The target is a bacterial Nudix hydrolase domain-containing protein: MNHTGTVSVGFHNIGTIDDHLLRYAVICSFHGDKLVCVRHHKRSTWEIPGGRRELGESMDETARRELFEETGAEYFDIQSVCEYHVLMNEQYSFGRIYTSNIQVFGELPVSEIVEVKLFEKLPDFLTYPDIQPKLLEKALSLKASETKSFY

The starting design is a 91-residue minibinder: MPTEKEKEVIKILRKDGKKEELKEFLIKMFKKKFNARLIYSRESDDGKSERMIFKDEDTGIYYEVYSRLFDNRVPISLSRLTEEQAKKIIK

Predicted complex (target, then binder):
Amino acid sequence: MNHTGTVSVGFHNIGTIDDHLLRYAVICSFHGDKLVCVRHHKRSTWEIPGGRRELGESMDETARRELFEETGAEYFDIQSVCEYHVLMNEQYSFGRIYTSNIQVFGELPVSEIVEVKLFEKLPDFLTYPDIQPKLLEKALSLKASETKSFY
Amino acid sequence: MPTEKEKEVIKILRKDGKKEELKEFLIKMFKKKFNARLIYSRESDDGKSERMIFKDEDTGIYYEVYSRLFDNRVPISLSRLTEEQAKKIIK
């Protein structure tokens, strides 16, 4: 699969990007050893849970809200791991990447997401094939270098 | 992380709207699991969220337990904090 536009993704330490520029949370989420992906009702593709910051939210509040809204997660850990930018069509967008282990799912809230599914690895048919694999790869590399603090 | 029995207790208390019992259960659970002391607890101004900060007495690591009412449910998150982050929240 080739795309015609150029997409560039870069990574930054937490706190590097001015807070007011941070608009997106992406939560690389797991249940056990399986990756949690979600499917939007208007699409047949999969994506990592995440979404846009609302007015008045901190980035961490955005991440918690989006994880609940898109997966029904009711008990989970969550940790910020880095910040990122995407450069596409000469425009920058900025976000923060989190990891999460979801221990308990509830009913999926009424939202734009219609399906939550567990995968051994990122599935082949992705909504953001040029971006999210890079985000997940970075998150996993940073997670592997951390201590195993929750167990 | 909670055992299967602990998860079931959390689910029941949340389903039954037992907010105070749930808070007390979480405090006891984290004190036991992390050898941790509760050092901060605050309800948000709108009354919809609650933030608790624990300090692990063995490692000195700070943890935040955050819960917020969403769509008549109370999801609960656990975050590891840096010392600087914890100090900002406690003030």

The site centres on the target strand from Glu74 to Ser80, which pairs with the binder's fourth strand through backbone hydrogen bonds. On one side, target Arg64, Arg65 and Phe68 face the binder's third strand and following loop. On the other, target Tyr75, Gln103, Val104 and Phe150 meet the binder's N-terminal region. All structures and effects here are computed predictions, untested by experiment.

## Step 1: Phe34→Tyr/Glu64→Trp/Arg73→Tyr

Binder Phe34 makes no lasting target contact. Binder Glu64 salt-bridges target Arg64, while loop residue Arg73 salt-bridges target Glu74 and contacts target Phe68 and Glu107. Carrying these replacements, the binder forms a much weaker predicted interaction than the starting design. It docks differently, with Trp64 against target Arg64 and Tyr73 grazing target Glu107. The lost charge pairs may contribute.

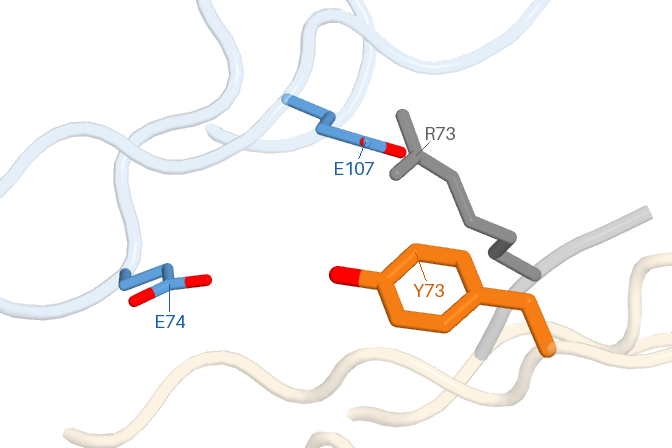
Arg73→Tyr near target Glu74 and Glu107, with the old binder overlaid on the new pose (old side chain gray, new orange, target blue). These views use one predicted model apiece and draw its polar contacts as dashes; the text follows the consensus of the predictions, so the two can differ.

## Step 2: Glu50→Thr

Binder Glu50, in the second strand, has no regular target partner. Threonine here greatly weakens predicted binding. No reliable docking emerges, and the contacts do not explain why.

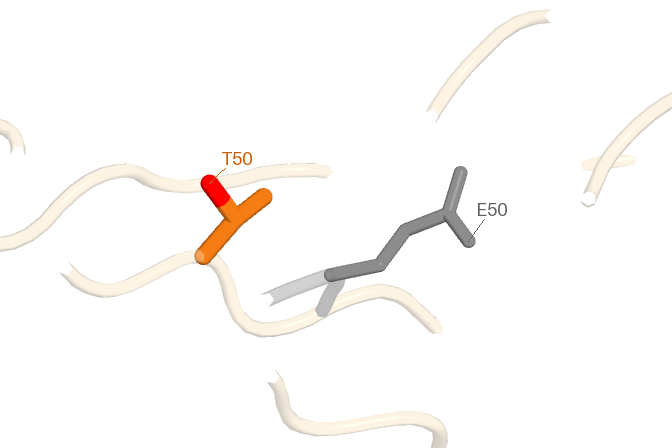
Glu50→Thr, with no target residue near enough to show.

## Step 3: Arg14→Lys/Phe30→Tyr/Leu78→Ile

In the binder's helices, Arg14 salt-bridges target Glu74 and Phe30 grazes target Tyr75. Binder Leu78, on the pairing strand, rests against target Asp77 and Phe150. Modelled binding after these replacements is much weaker. Lys14 and Tyr30 hold no target contact, and binder Ile78 keeps only its backbone bonds. Lost side-chain contacts are a plausible cause, though no replacement is isolated.

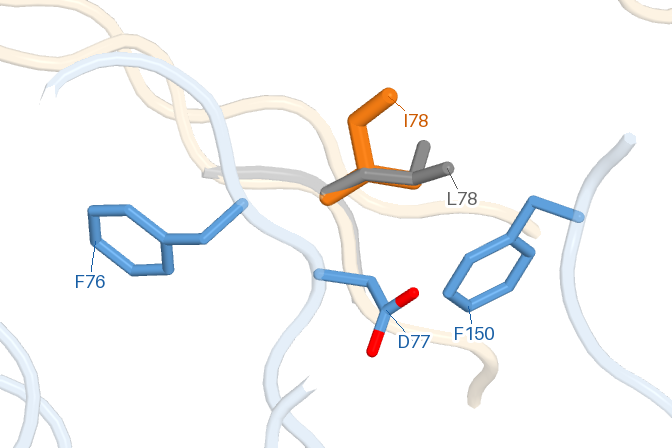
Leu78→Ile beside target Phe76, Asp77 and Phe150.

## Step 4: Met1→Tyr/Phe70→Asn/Arg80→Tyr

Binder Met1 touches target Gln103, Phe150 and Tyr151. Binder Phe70 covers target Arg65 and Phe68, and the binder's Arg80 backbone bonds to target Gln79. Evaluated together, the replacements give far weaker predicted binding than the working design. The binder's placement becomes uncertain, perhaps partly because asparagine cannot supply aromatic packing.

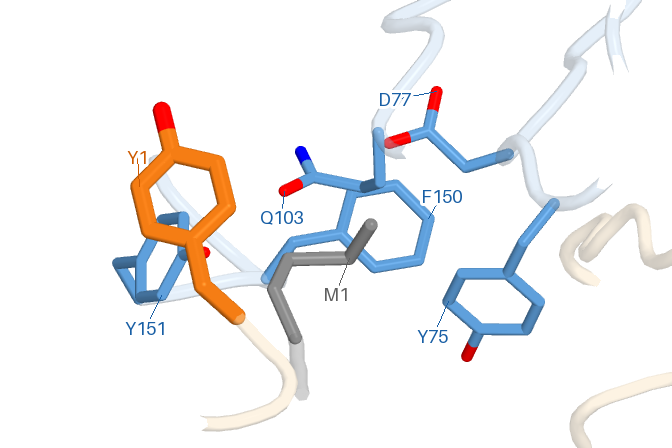
Met1→Tyr overlaid on the earlier pose, near target Gln103, Phe150 and Tyr151.

## Step 5: Glu64→Lys/Asp71→Asn/Arg73→Gln

Binder Glu64 and Arg73 pair with target Arg64 and Glu74 respectively, and binder Asp71 brushes target Phe68 and Pro109. Taken as a whole, this variant is expected to bind far less tightly. No dependable complex appears. Lysine would face the positive target Arg64, so repulsion may play a part.

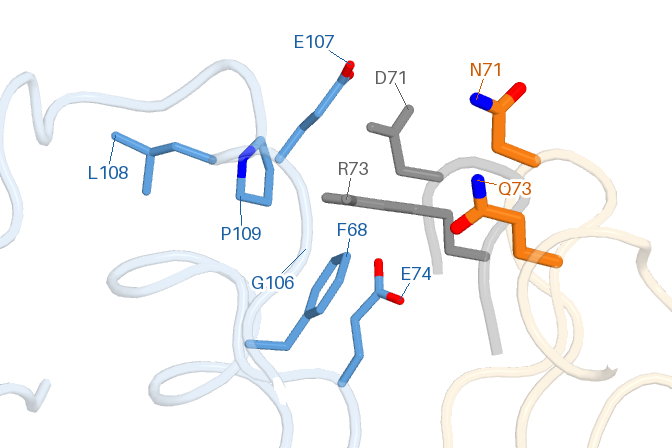
Arg73→Gln/Asp71→Asn overlaid on the earlier pose, near target Phe68, Glu74, Glu107 and Pro109.

## Step 6: Arg68→Gln

Binder Arg68, in the third strand, has no persistent target contact. Carrying glutamine, the binder roughly matches the working design in predicted strength. Gln68 also finds no partner, which probably explains the tolerance. The starting sequence remains the working design.

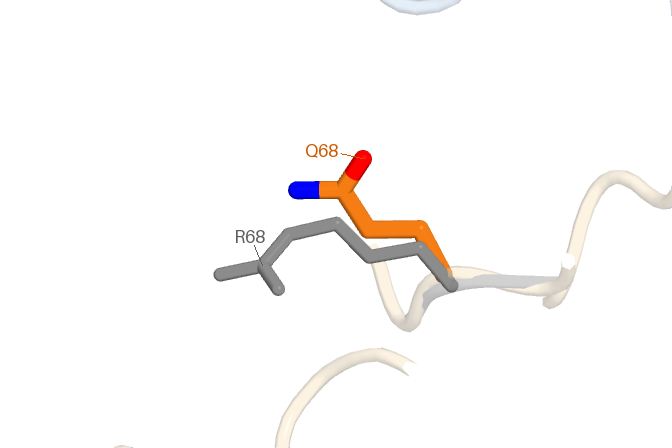
Arg68→Gln, with no target residue within drawing range.

## Step 7: Met1→Ile/Lys7→Asn/Arg73→Asn

Binder Met1 and Lys7 both touch target Gln103, while binder Arg73 engages target Phe68, Glu74 and the Glu107 backbone. These replacements sharply weaken computed binding. The docking is unresolved, possibly because both flanks of the interface are disturbed at once.

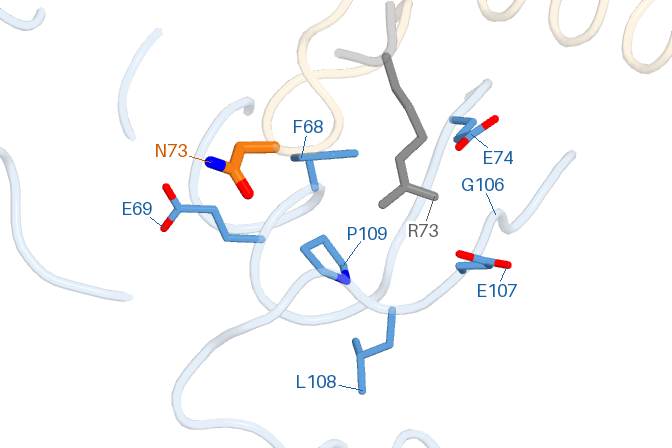
Arg73→Asn overlaid on the earlier pose, near target Phe68, Glu74 and Glu107.

## Step 8: Tyr66→His

Binder Tyr66, in the third strand, lies against target Arg64. Predicted binding after the replacement is much weaker. His66 only skims target Glu61, the binder shifts, and its Met1 and Lys7 lose packing. Tyrosine's larger ring probably offers the arginine a surface that steadies the whole arrangement.

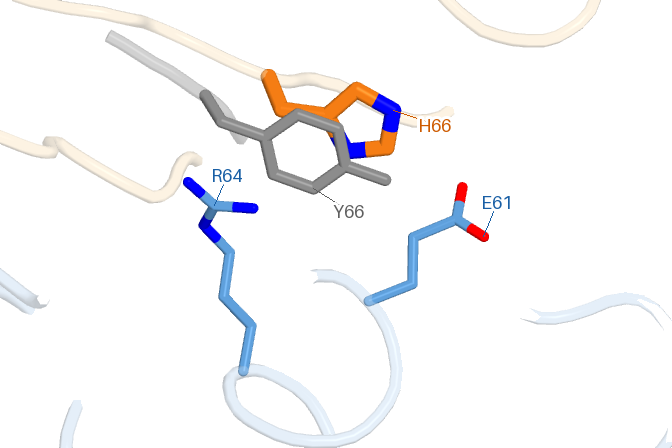
Tyr66→His beside target Glu61 and Arg64.

## Step 9: Lys7→Ile/Lys11→Met/Arg68→Gln

In the binder's first helix, Lys7 hydrogen-bonds to target Gln103 and touches target Val104. Binder Lys11 and Arg68 lack stable partners. On evaluation, this binder is predicted to bind more strongly, and it becomes the working design.

Binder Ile7, Ile10 and Met11 now gather on target Tyr75, with Ile7 also reaching target Gln103 and Met11 target Glu74. Since Arg68→Gln alone is neutral, this nonpolar cover for the ring likely supplies the gain, although the two helix replacements cannot be separated.

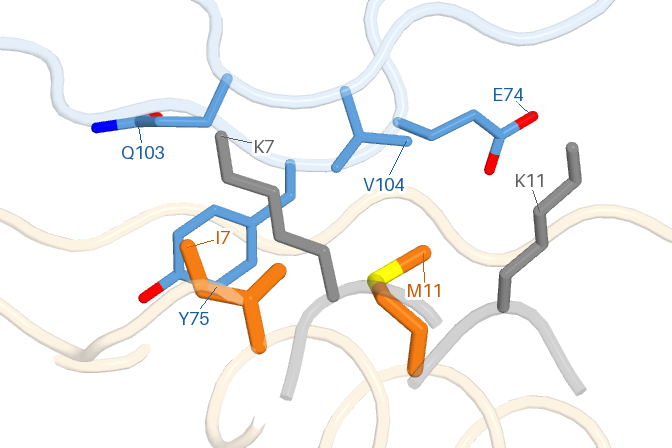
Lys7→Ile/Lys11→Met beside target Glu74, Tyr75, Gln103 and Val104.

## Step 10: Leu78→Ser

In the new working design, binder Leu78 makes only backbone bonds, to target Phe76 and Ile78. Taken alone, the serine variant is predicted to bind about as tightly, and it is not kept. Ser78 preserves those bonds and touches target Phe150, suggesting that the backbone matters most here.

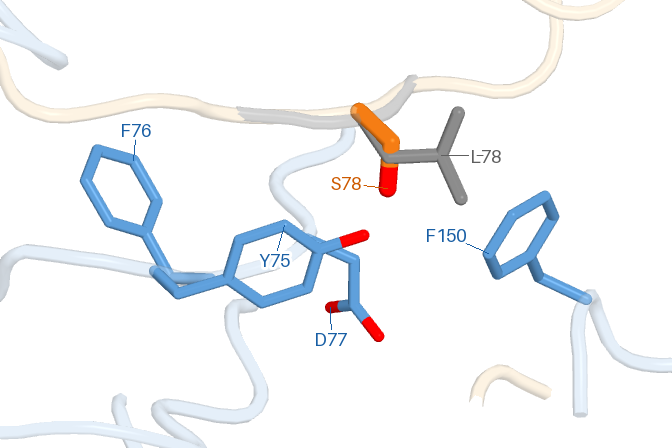
Leu78→Ser beside target Tyr75, Phe76, Asp77 and Phe150.

## Step 11: Val74→Asn/Ile76→Lys/Leu78→Asn

Binder Val74 grazes target Glu74. Binder Ile76 and Leu78 pair with the target strand, and Ile76 also leans on target Tyr75. Carrying these replacements, the binder forms a far weaker modelled interaction. Pairing survives, Lys76 still meets target Tyr75, and Asn78 hydrogen-bonds to it, but binder Ser79 loses its bond to target Ile78. Placing a charge in the nonpolar cluster may be costly.

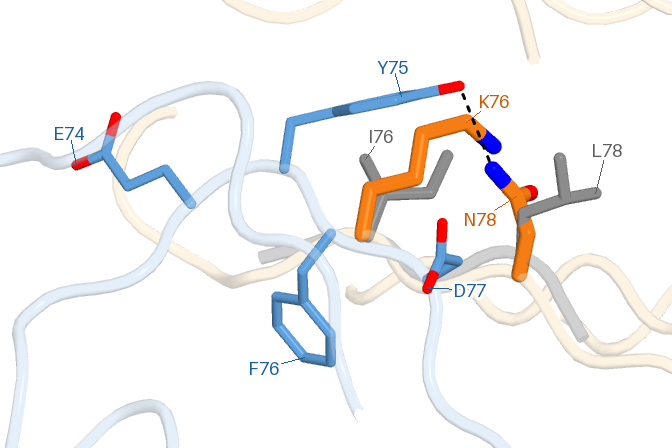
Leu78→Asn/Ile76→Lys along target Glu74, Tyr75, Phe76 and Asp77.

## Step 12: Phe70→Arg

Binder loop residue Phe70 sits against target Arg65 and Phe68. Arginine here leaves predicted binding about as it is, and is not adopted. It retains both contacts despite sharing the charge of target Arg65, so its long side chain apparently substitutes for the ring.

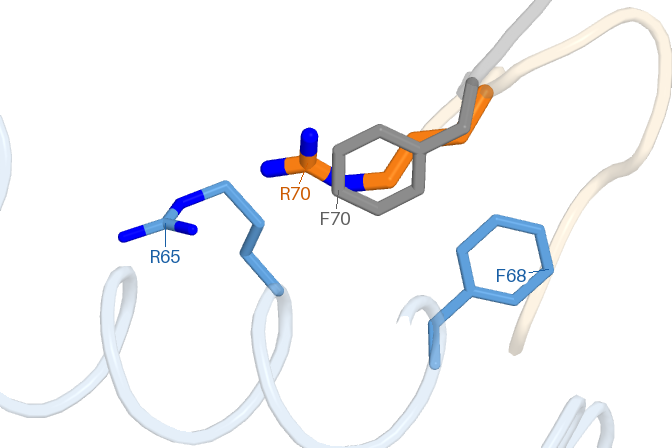
Phe70→Arg beside target Arg65 and Phe68.

## Step 13: Met11→Lys/Phe30→Leu/Phe70→Trp

Binder Met11 touches target Glu74 and Tyr75, binder Phe70 touches target Arg65 and Phe68, and binder Phe30 has no steady partner. Computed binding after these replacements is much weaker. Trp70 adds contact with target Arg64, but Lys11 merely brushes target Val104. Uncovering target Tyr75 would fit step 9, though the other replacements could also matter.

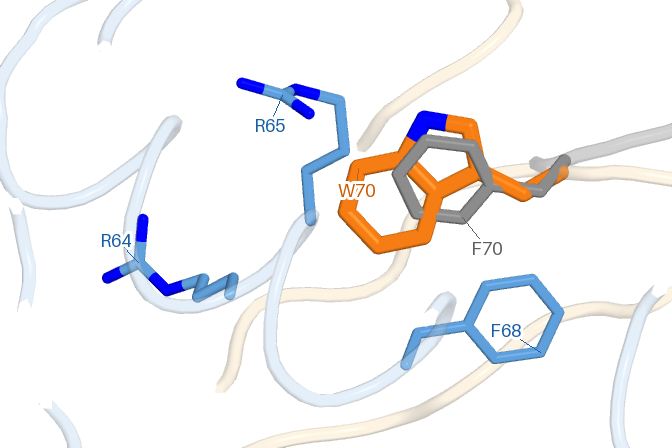
Phe70→Trp beside target Arg64, Arg65 and Phe68.

## Step 14: Glu64→Trp/Tyr66→Glu/Leu78→Ile

Binder Glu64 and Tyr66 hold target Arg64 by charge and packing, while binder Leu78 pairs with the target strand. Evaluated as a set, the replacements give weaker predicted binding. Glu66 takes over the salt bridge, Trp64 hardly reaches the arginine, and binder Ile78 touches target Phe150. A relocated charge pair seemingly does not make up for the lost ring contact.

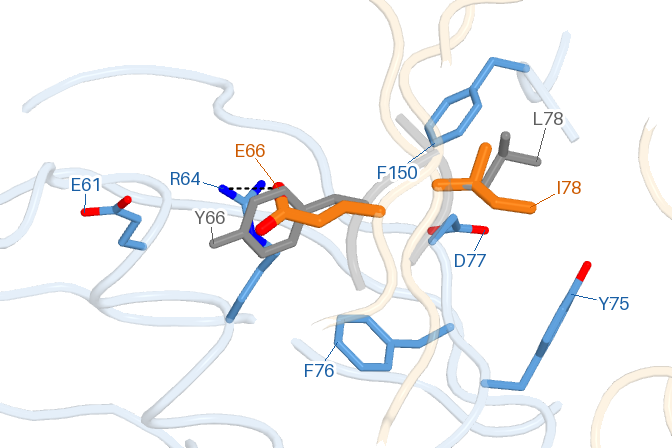
Leu78→Ile/Tyr66→Glu with target residues including Glu61, Arg64, Phe76 and Phe150.

## Step 15: Ser77→Gly

Binder Ser77, on the pairing strand, hydrogen-bonds to target Arg64 and touches target Phe76. Taken alone, the glycine variant is expected to bind far less tightly. That bond disappears, as does the one from binder Ser79 to target Ile78. The missing hydroxyl and glycine's flexibility probably both loosen the strand's hold.

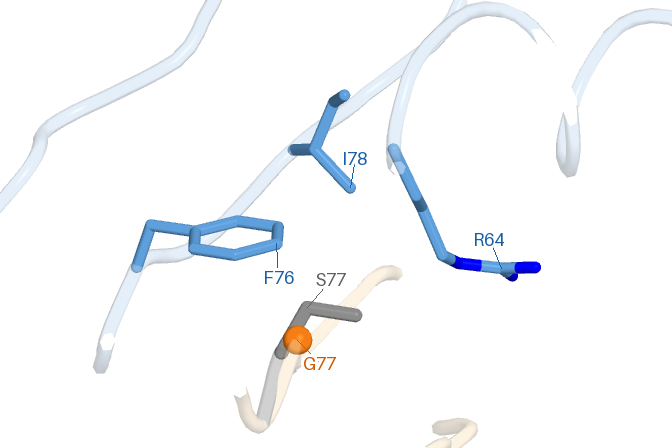
Ser77→Gly beside target Arg64, Phe76 and Ile78.

## Step 16: Val74→Lys

Binder Val74, in the loop before the pairing strand, only brushes target Glu74. Carrying lysine, the binder forms a stronger predicted interaction and becomes the working design. Lys74 itself makes no lasting contact. Binder Gln68 now bonds to the backbone of target Arg64, binder Asp71 meets target Phe68, and binder Arg73 loses its salt bridge. The benefit looks indirect, perhaps through a resettled loop.

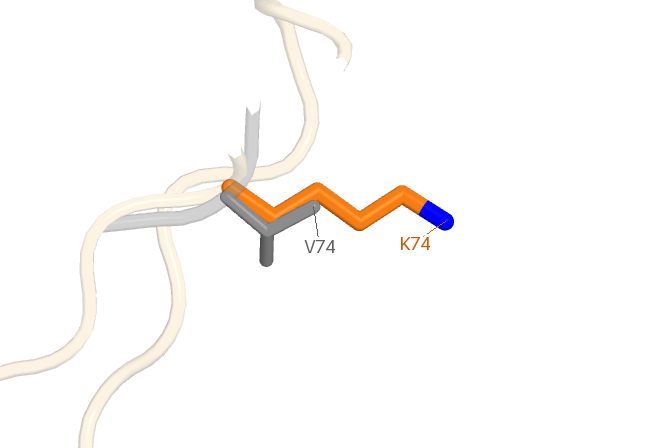
Val74→Lys, with no target residue close enough to draw.

## The resulting design

The best design carries Lys7→Ile/Lys11→Met/Arg68→Gln/Val74→Lys. Its interface is modelled with confidence, and its predicted binding is far stronger than at the start.

Its sequence is: MPTEKEIEVIMILRKDGKKEELKEFLIKMFKKKFNARLIYSRESDDGKSERMIFKDEDTGIYYEVYSQLFDNRKPISLSRLTEEQAKKIIK

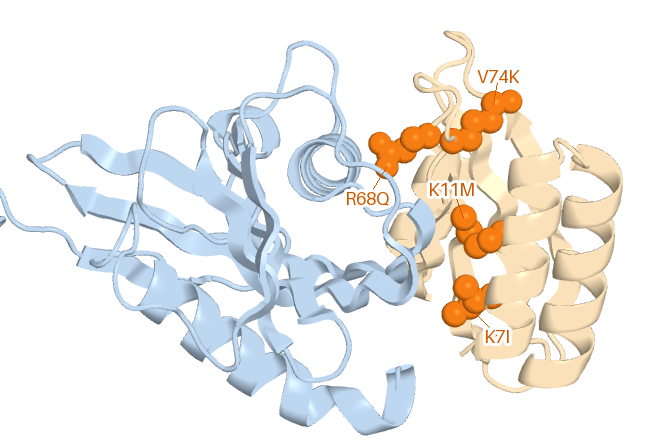
The final complex, with the target pale blue, the binder pale orange and the replaced side chains as orange spheres.

## What the target wants

The predictions favor a binder strand that pairs with the target through positions 76 and 78, with hydrogen-bonding serines at 77 and 79. They favor nonpolar side chains at binder positions 7, 10, 11 and 76 around target Tyr75. Target Arg64 is best served by an acid at binder position 64, tyrosine at 66 and the hydroxyl at 77.

Near target Phe68, binder position 70 accepts phenylalanine or arginine, and lysine is preferred to valine at 74. Binder Arg73 seems worth keeping, although it is never replaced alone and its salt bridge appears dispensable.

In the binder, the predictions disfavor histidine at 66, glycine at 77 and, less certainly, lysine at 64 or 76. They also disfavor threonine at 50, so a residue without target contacts is not necessarily free to change.